Student: The target is a fructosamine kinase family protein from Gammaproteobacteria.

Target sequence: MPDWVTLFSSLRAHDIKVAMACTPQPITGGDISSAWRIDALDHQFFLKTGPVSAYDSFLAEADGLTELKQANALRIPEVLHCGVSSADSFLVLEWIDFESVSARAEEKLGEQLAQQHKCLSESFGWYRDNIIGSTPQRNQPSDDWLKFFSEFRLGFQLELAAANGYRGQLEKDGQKLLNSLAGFFENHSPEPSLLHGDLWGGNWAVADGNPVLFDPAVYYGDRETDLAMTELFGGFGDSFYVAYDRTWPLSPGFGERRLLYQLYHVLNHLNIFGVGYLQSAHRIIKQLI

Starting minibinder: DEDEEEDARELLAIIEYHAKKALRKKRYSGFNSNVERVLKFFLKQFEELYEKFSHNPNMKEKIEKAIEFFRKEIKKAEDFEKERQ

Predicted starting complex, target first:
Amino acid sequence: MPDWVTLFSSLRAHDIKVAMACTPQPITGGDISSAWRIDALDHQFFLKTGPVSAYDSFLAEADGLTELKQANALRIPEVLHCGVSSADSFLVLEWIDFESVSARAEEKLGEQLAQQHKCLSESFGWYRDNIIGSTPQRNQPSDDWLKFFSEFRLGFQLELAAANGYRGQLEKDGQKLLNSLAGFFENHSPEPSLLHGDLWGGNWAVADGNPVLFDPAVYYGDRETDLAMTELFGGFGDSFYVAYDRTWPLSPGFGERRLLYQLYHVLNHLNIFGVGYLQSAHRIIKQLI
Amino acid sequence: DEDEEEDARELLAIIEYHAKKALRKKRYSGFNSNVERVLKFFLKQFEELYEKFSHNPNMKEKIEKAIEFFRKEIKKAEDFEKERQ
Repeated sequence: MPDWVTLFSSLRAHDIKVAMACTPQPITGGDISSAWRIDALDHQFFLKTGPVSAYDSFLAEADGLTELKQANALRIPEVLHCGVSSADSFLVLEWIDFESVSARAEEKLGEQLAQQHKCLSESFGWYRDNIIGSTPQRNQPSDDWLKFFSEFRLGFQLELAAANGYRGQLEKDGQKLLNSLAGFFENHSPEPSLLHGDLWGGNWAVADGNPVLFDPAVYYGDRETDLAMTELFGGFGDSFYVAYDRTWPLSPGFGERRLLYQLYHVLNHLNIFGVGYLQSAHRIIKQLI
Repeated sequence: DEDEEEDARELLAIIEYHAKKALRKKRYSGFNSNVERVLKFFLKQFEELYEKFSHNPNMKEKIEKAIEFFRKEIKKAEDFEKERQ
């Protein structure tokens, strides 16, 4: 439970006018809510809270949202403040009222995501590391996508799995996959596109007829990784994929790389949730080697 | 067997994590059809697990509870949409 007295005092010191009689409204169900709606005098805002040790993670998220917003492609919640008090760290975002999704909104998402992906960097990665779920995501800049993905995506998750005790055949087959990665990229030279980094059905919505993205794990990488993630948990609507492809067609071979890119997220789930995902991760590796 | 049961338990944990995250947005932001699509995807996964494990009493009960949870949440989304009309 946050120290609301100290937290609200910090917000007011930064010109966020929290009403004196404000009762924070928890957004999530289940165990402990880390997200809140806060009624200010003239408006509402979205608040994430955590321990002081989460402050750096909130800074990374704030910078990621700022990066996405600067692309001028998709609607992104405005970052109002990121701070820490004696007891809590917190991230203050624009409150957005979501509405029902339509085929037109899915079409806009496809067009606008393709526009976001056309925002290129000089290199793959990002200026700082961030977090995906609760796992470190390494973003050291690189000119070589195969090396970057091998070392800082797939290889990182395999190393973390070994450190968490998932050694033996998974580790051996994972190494075989790492050694054979070049084959997936023979006729594919991706550009360093601005990615959402965690784009599944729970991390986008619609407001005022327009798509909104949130909860990113940004970096510059192969745009195909964002598309692979959209398919992992039930897919997006057909209007999304048609509009994306119309705006920036995918290269031949995405179907083969899709499973490889999904494996990063499946290994991340292994490392967050534990041994029950081991057979699923290993099955995917065996399909790829 | 025990390996299949262990896999199912961990899959349940992953699904519950994502479902809680998706439902966070629904409760305060109204119904969202991409959340419904995610819930239906997971419901289908649990229905497939039920066919595999209906002979295992421990797994059967857990899978049935998960199916009931997702059906209730999908129905809440449908009822919310009717109230908006």

Tutor: Every structure and outcome here is a computed prediction, not a laboratory measurement.

Student: How would you tag the E6A+D7L+V38A variant: better, worse or tie?

Tutor: Predicted worse, so the starting design stays. Binder Val38 originally rests against target Trp200 and Gly201, while binder Glu6 and Asp7 make little or no contact. The variant cannot be placed reliably, leaving the cause unclear.

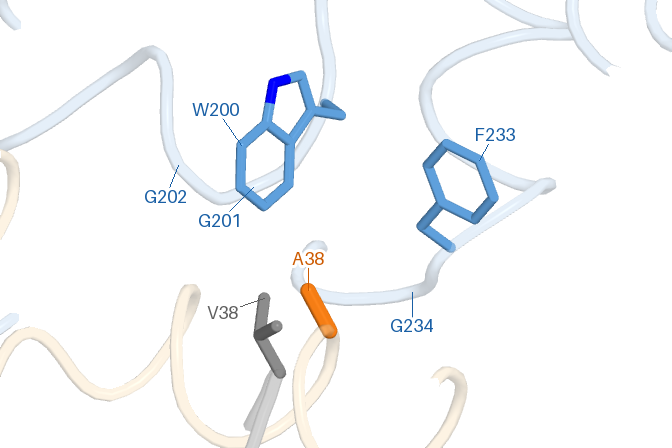
V38A near target Trp200 and Gly201, with the old side chain gray, the new one orange and target residues blue. The close-ups each come from a single predicted structure, whose polar contacts are dashed; the text follows the consensus of the predictions, so the two can differ.

Student: True or false: L11S+R27P changes binding very little.

Tutor: True, as modelled, and neither mutation is kept. Binder position 11 has no stable contact either way, and binder Arg27 only grazes target Ile27 and Gly29, so there is probably little to lose.

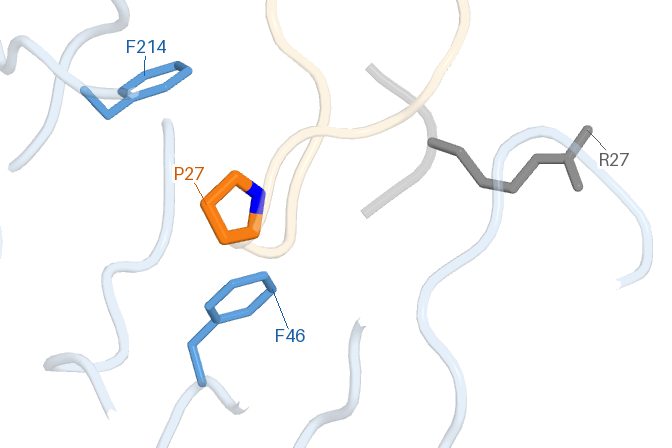
R27P near target Phe46 and Phe214, with the old binder overlaid on the new pose.

Student: Is R24E+F41S+E81F deleterious to binding?

Tutor: Yes, it is predicted deleterious and is dropped. Binder Arg24 originally forms a salt bridge with target Asp215, binder Phe41 covers target Phe233 and Gly234, and binder Glu81 hydrogen-bonds to target Ser100. Charge repulsion or lost packing could hurt, but no dependable complex emerges to show it.

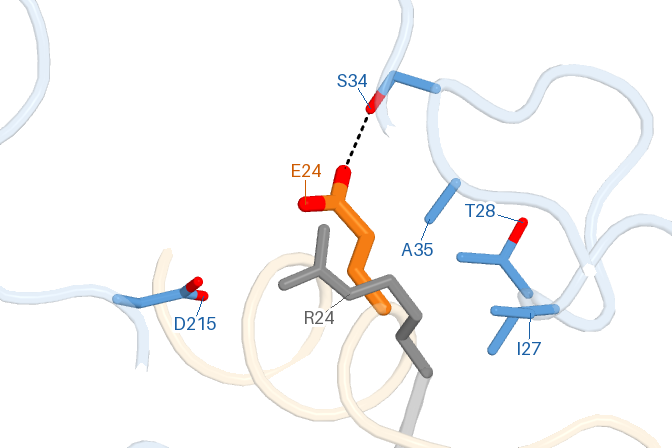
R24E beside target Ile27, Thr28 and Asp215.

Student: Up, down or flat: how does I14G+H18Y+A22L affect binding?

Tutor: Up, in the prediction, making this the best design so far. Binder Tyr18 keeps histidine's contact with target Phe233 and hydrogen bond to target His269, and also reaches target Trp200, which binder Leu22 touches as alanine did. Fuller coverage of that ring may outweigh the packing that binder Gly14 largely surrenders on target Phe273 and Tyr277.

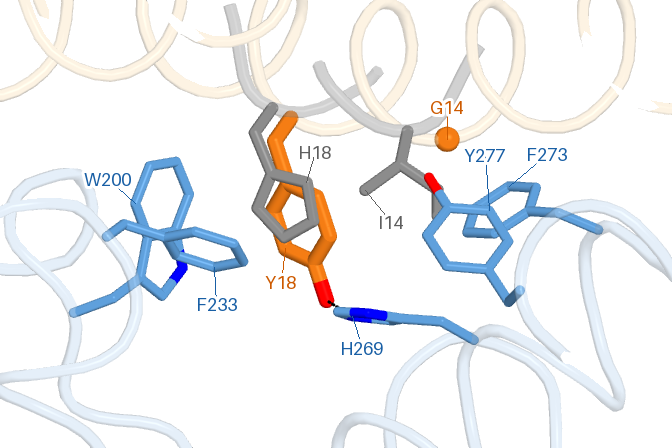
H18Y and I14G among target Trp200, Phe233, His269, Phe273 and Tyr277.

Student: Does binding get worse or better with K25R+Y28R+R37Y?

Tutor: Far worse, by prediction, so none carries forward. Beforehand, binder Lys25 bonds to the target backbone at Gly201 and Trp204, binder Tyr28 lies against target Ile27, Phe46, Trp95 and Phe98, and binder Arg37 pairs with target Glu106. Putting charge on that hydrophobic patch or breaking the salt bridge may hurt, though the variant's placement is too uncertain to tell.

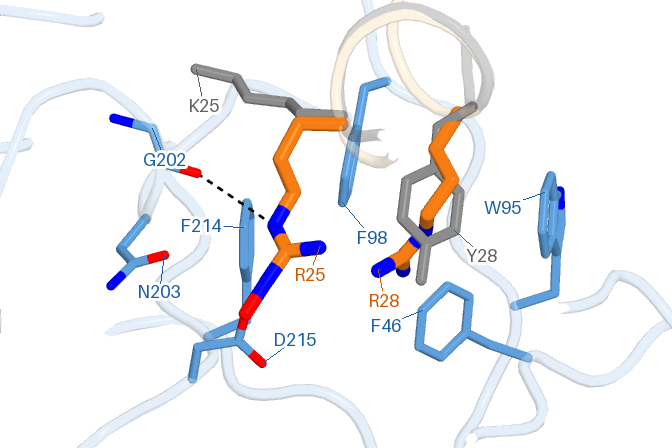
K25R and Y28R near target Phe46, Trp95, Phe98 and Phe214.

Student: Does K25R+R84N cost us any binding?

Tutor: No, it gains predicted binding, and both are kept. Binder Arg25 retains lysine's backbone hydrogen bonds, while binder Asn84 loses arginine's contact with target Ser100. The contacts don't explain the gain, but it suggests the previous variant suffers from its other mutations.

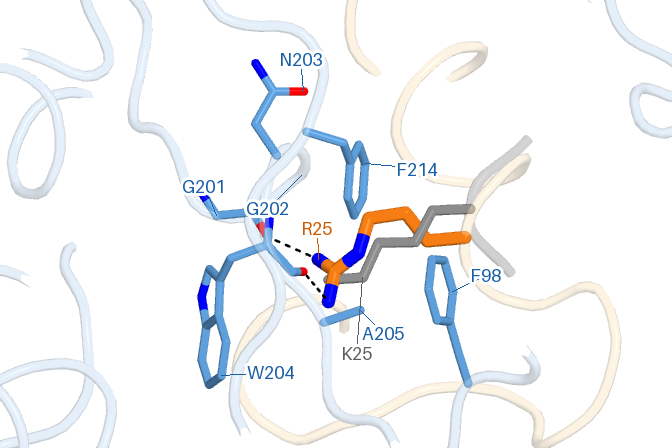
K25R beside target Gly201, Trp204 and Phe214.

Student: Better, worse or tie for E10M+I15T+L22M?

Tutor: Predicted far worse, and discarded. Binder Glu10 hydrogen-bonds to the target backbone at Val275 and Gly276, a role methionine suits poorly. But binder Ile15 also brushes target Tyr277 and binder Leu22 meets target Trp200; without a trustworthy new pose, blame stays unassigned.

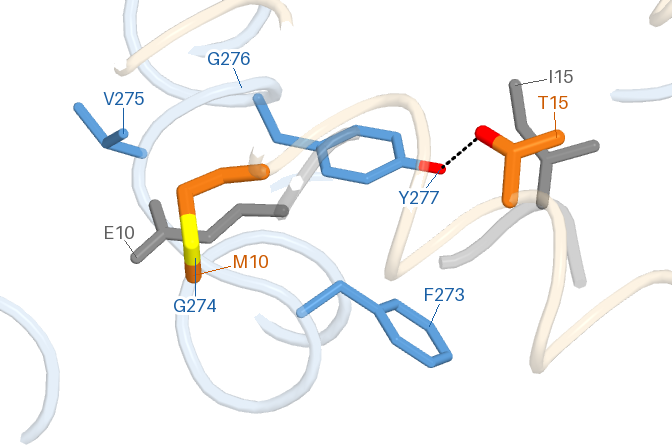
E10M and I15T near target Phe273 through Tyr277.

Student: True or false: against the best design so far, E10S+S33A+V38A changes binding very little.

Tutor: False; computed binding improves, and all three carry forward. Binder Ser10 hydrogen-bonds along the target backbone from Phe273 to Gly276, suggesting a small hydroxyl fits there better than glutamate, though its effect is not isolated. Binder position 33 stays marginal, and binder Ala38 gives up valine's packing on target Trp200 and Gly201, a loss this combination tolerates.

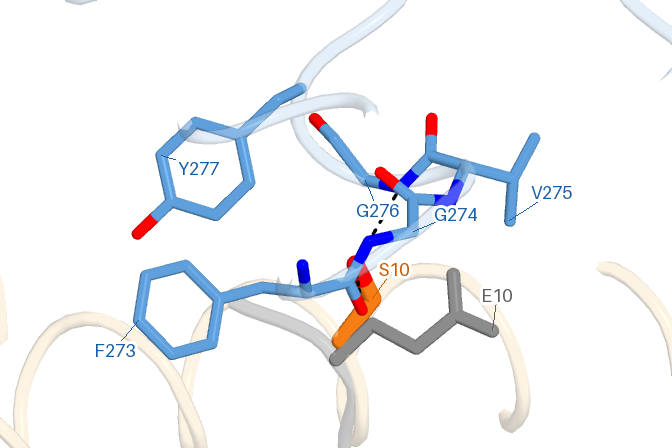
E10S beside target Phe273, Gly274, Val275 and Gly276.

Student: Is L11M+F41A deleterious?

Tutor: Yes, in the model, so it is set aside. Binder Ala41 scarcely reaches target Phe233 and Gly234, which phenylalanine covers. Binder Met11 trades leucine's packing on target Tyr277 for a backbone hydrogen bond. Either loss of hydrophobic contact could matter.

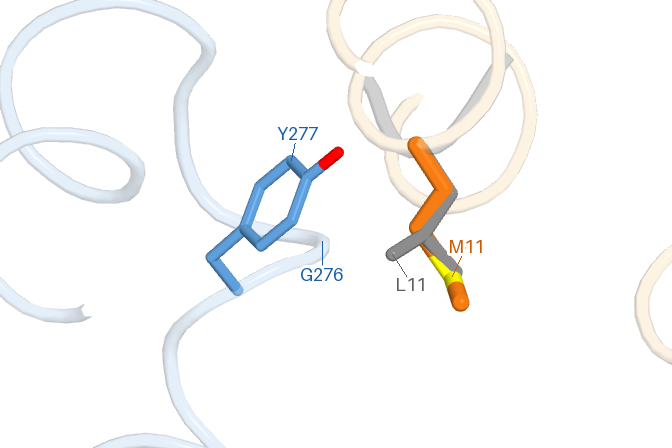
L11M next to target Gly276 and Tyr277.

Student: Up, down or flat with D7I+N84E?

Tutor: Predicted binding goes up, and both stay. Binder Ile7 settles against target Val275 and Gly276, which aspartate only skims, plausibly because a nonpolar side chain suits valine. Binder Glu84 just reaches target Ser100 and may also contribute.

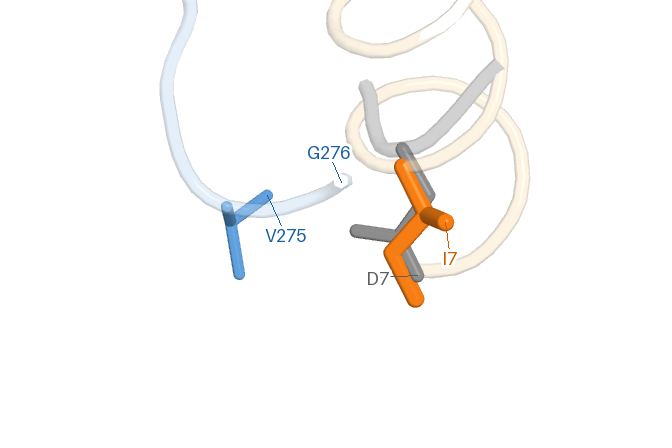
D7I next to target Val275 and Gly276.

Student: Can you tell me whether binding gets worse or better with K20R+F41M?

Tutor: It is expected to get worse, so neither stays. Binder Met41 keeps contact with target Phe233 but loses Gly234, and binder Arg20 adds only a glancing touch on target Gly29. Binder Arg37 also loses its salt bridge to target Glu106. A flat ring may suit position 41 better than a flexible chain.

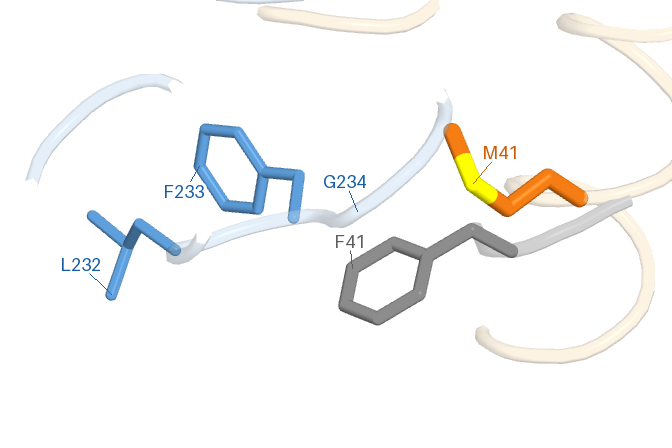
F41M beside target Leu232, Phe233 and Gly234.

Student: Does R24M+N32S cost us anything?

Tutor: No, modelled binding gains, and this becomes the best design so far. Binder Met24 still lies against target Ile27 and Thr28. It forfeits arginine's salt bridge to target Asp215 but removes a positive charge near target Lys48, perhaps a worthwhile trade. Binder Ser32 keeps contact with target Val101, while binder Phe31 gains a backbone hydrogen bond to target Ser100.

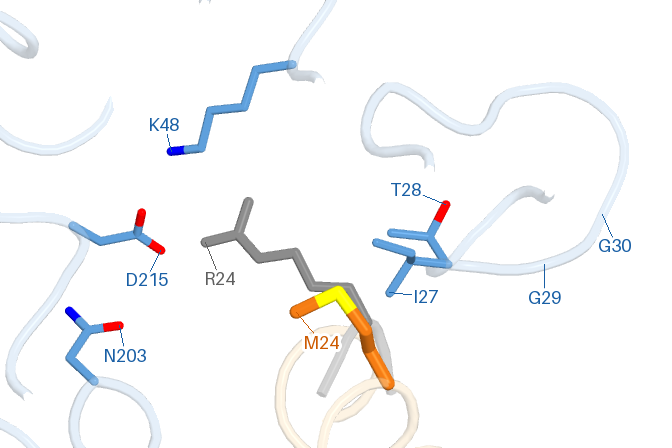
R24M among target Ile27, Thr28, Lys48 and Asp215.

Student: Which tag fits L22V+A33D: better, worse or tie?

Tutor: Far worse in the prediction, so it is dropped. Binder Val22 still meets target Trp200, and binder Asp33 hardly touches the target, so the contacts don't explain so large a fall. Valine's weaker helix preference or aspartate's charge near target Glu106 might contribute.

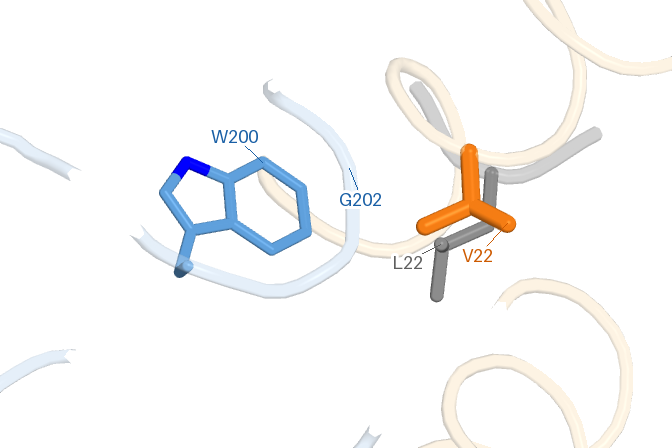
L22V near target Trp200 and Gly202.

Student: True or false: R25M+R27Q changes binding very little.

Tutor: True, as predicted, and neither is adopted. Binder Met25 loses arginine's hydrogen bonds to the target backbone but nestles against target Phe98 and Phe214, and binder Gln27 loses a bond to target Thr28. New bonds from binder Lys21 to target Gly202 and Asn203 may compensate.

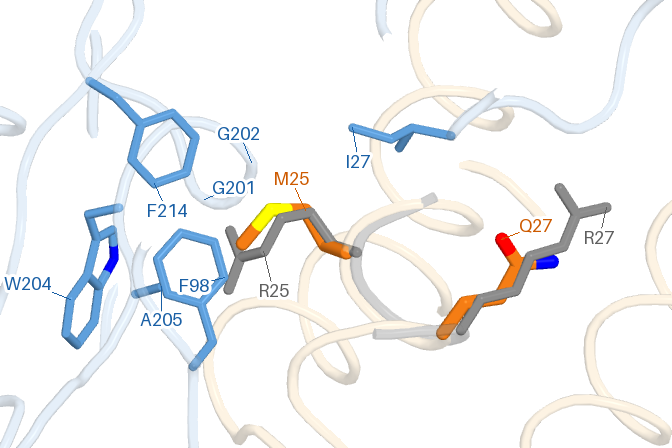
R25M and R27Q near target Ile27, Phe98, Gly202 and Phe214.

Student: Which design is best overall?

Tutor: The one carrying D7I+E10S+I14G+H18Y+A22L+R24M+K25R+N32S+S33A+V38A+R84E. It is predicted to bind far better than the start, with a confidently modelled interface.

Final sequence: DEDEEEIARSLLAGIEYYAKKLLMRKRYSGFSANVERALKFFLKQFEELYEKFSHNPNMKEKIEKAIEFFRKEIKKAEDFEKEEQ

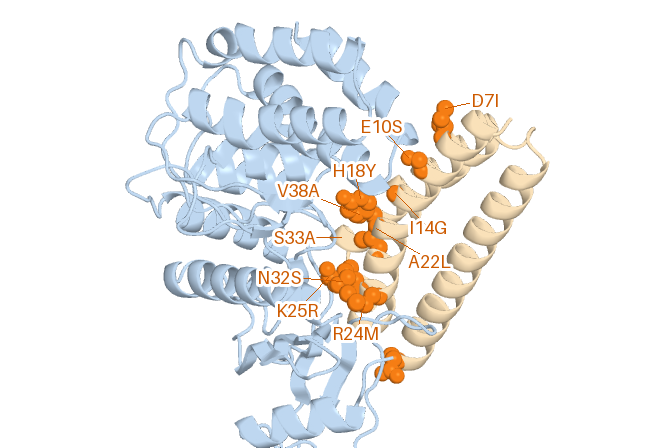
The final complex, with the target pale blue, the binder pale orange and side chains that differ from the start as orange spheres.

Student: What does this target want from a binder?

Tutor: The predictions favor hydrophobic coverage supported by hydrogen bonds. On the binder's first helix, that means nonpolar Ile7 and Leu11 with small, polar Ser10 along target Phe273 to Tyr277; aromatic Tyr18 and aliphatic Leu22 on target Trp200; and uncharged Met24 and aromatic Tyr28 by target Ile27. Binder position 25 appears to accept several long side chains.

On the second helix, they favor binder Asn34 bonding to the target backbone at Gly201 and Trp204, positive Arg37 facing target Glu106, and aromatic Phe41 on target Phe233 and Gly234. They argue against replacing binder Leu22, Tyr28, Arg37 or Phe41, or putting acids at binder positions 24 and 33, although each warning comes from variants with several mutations.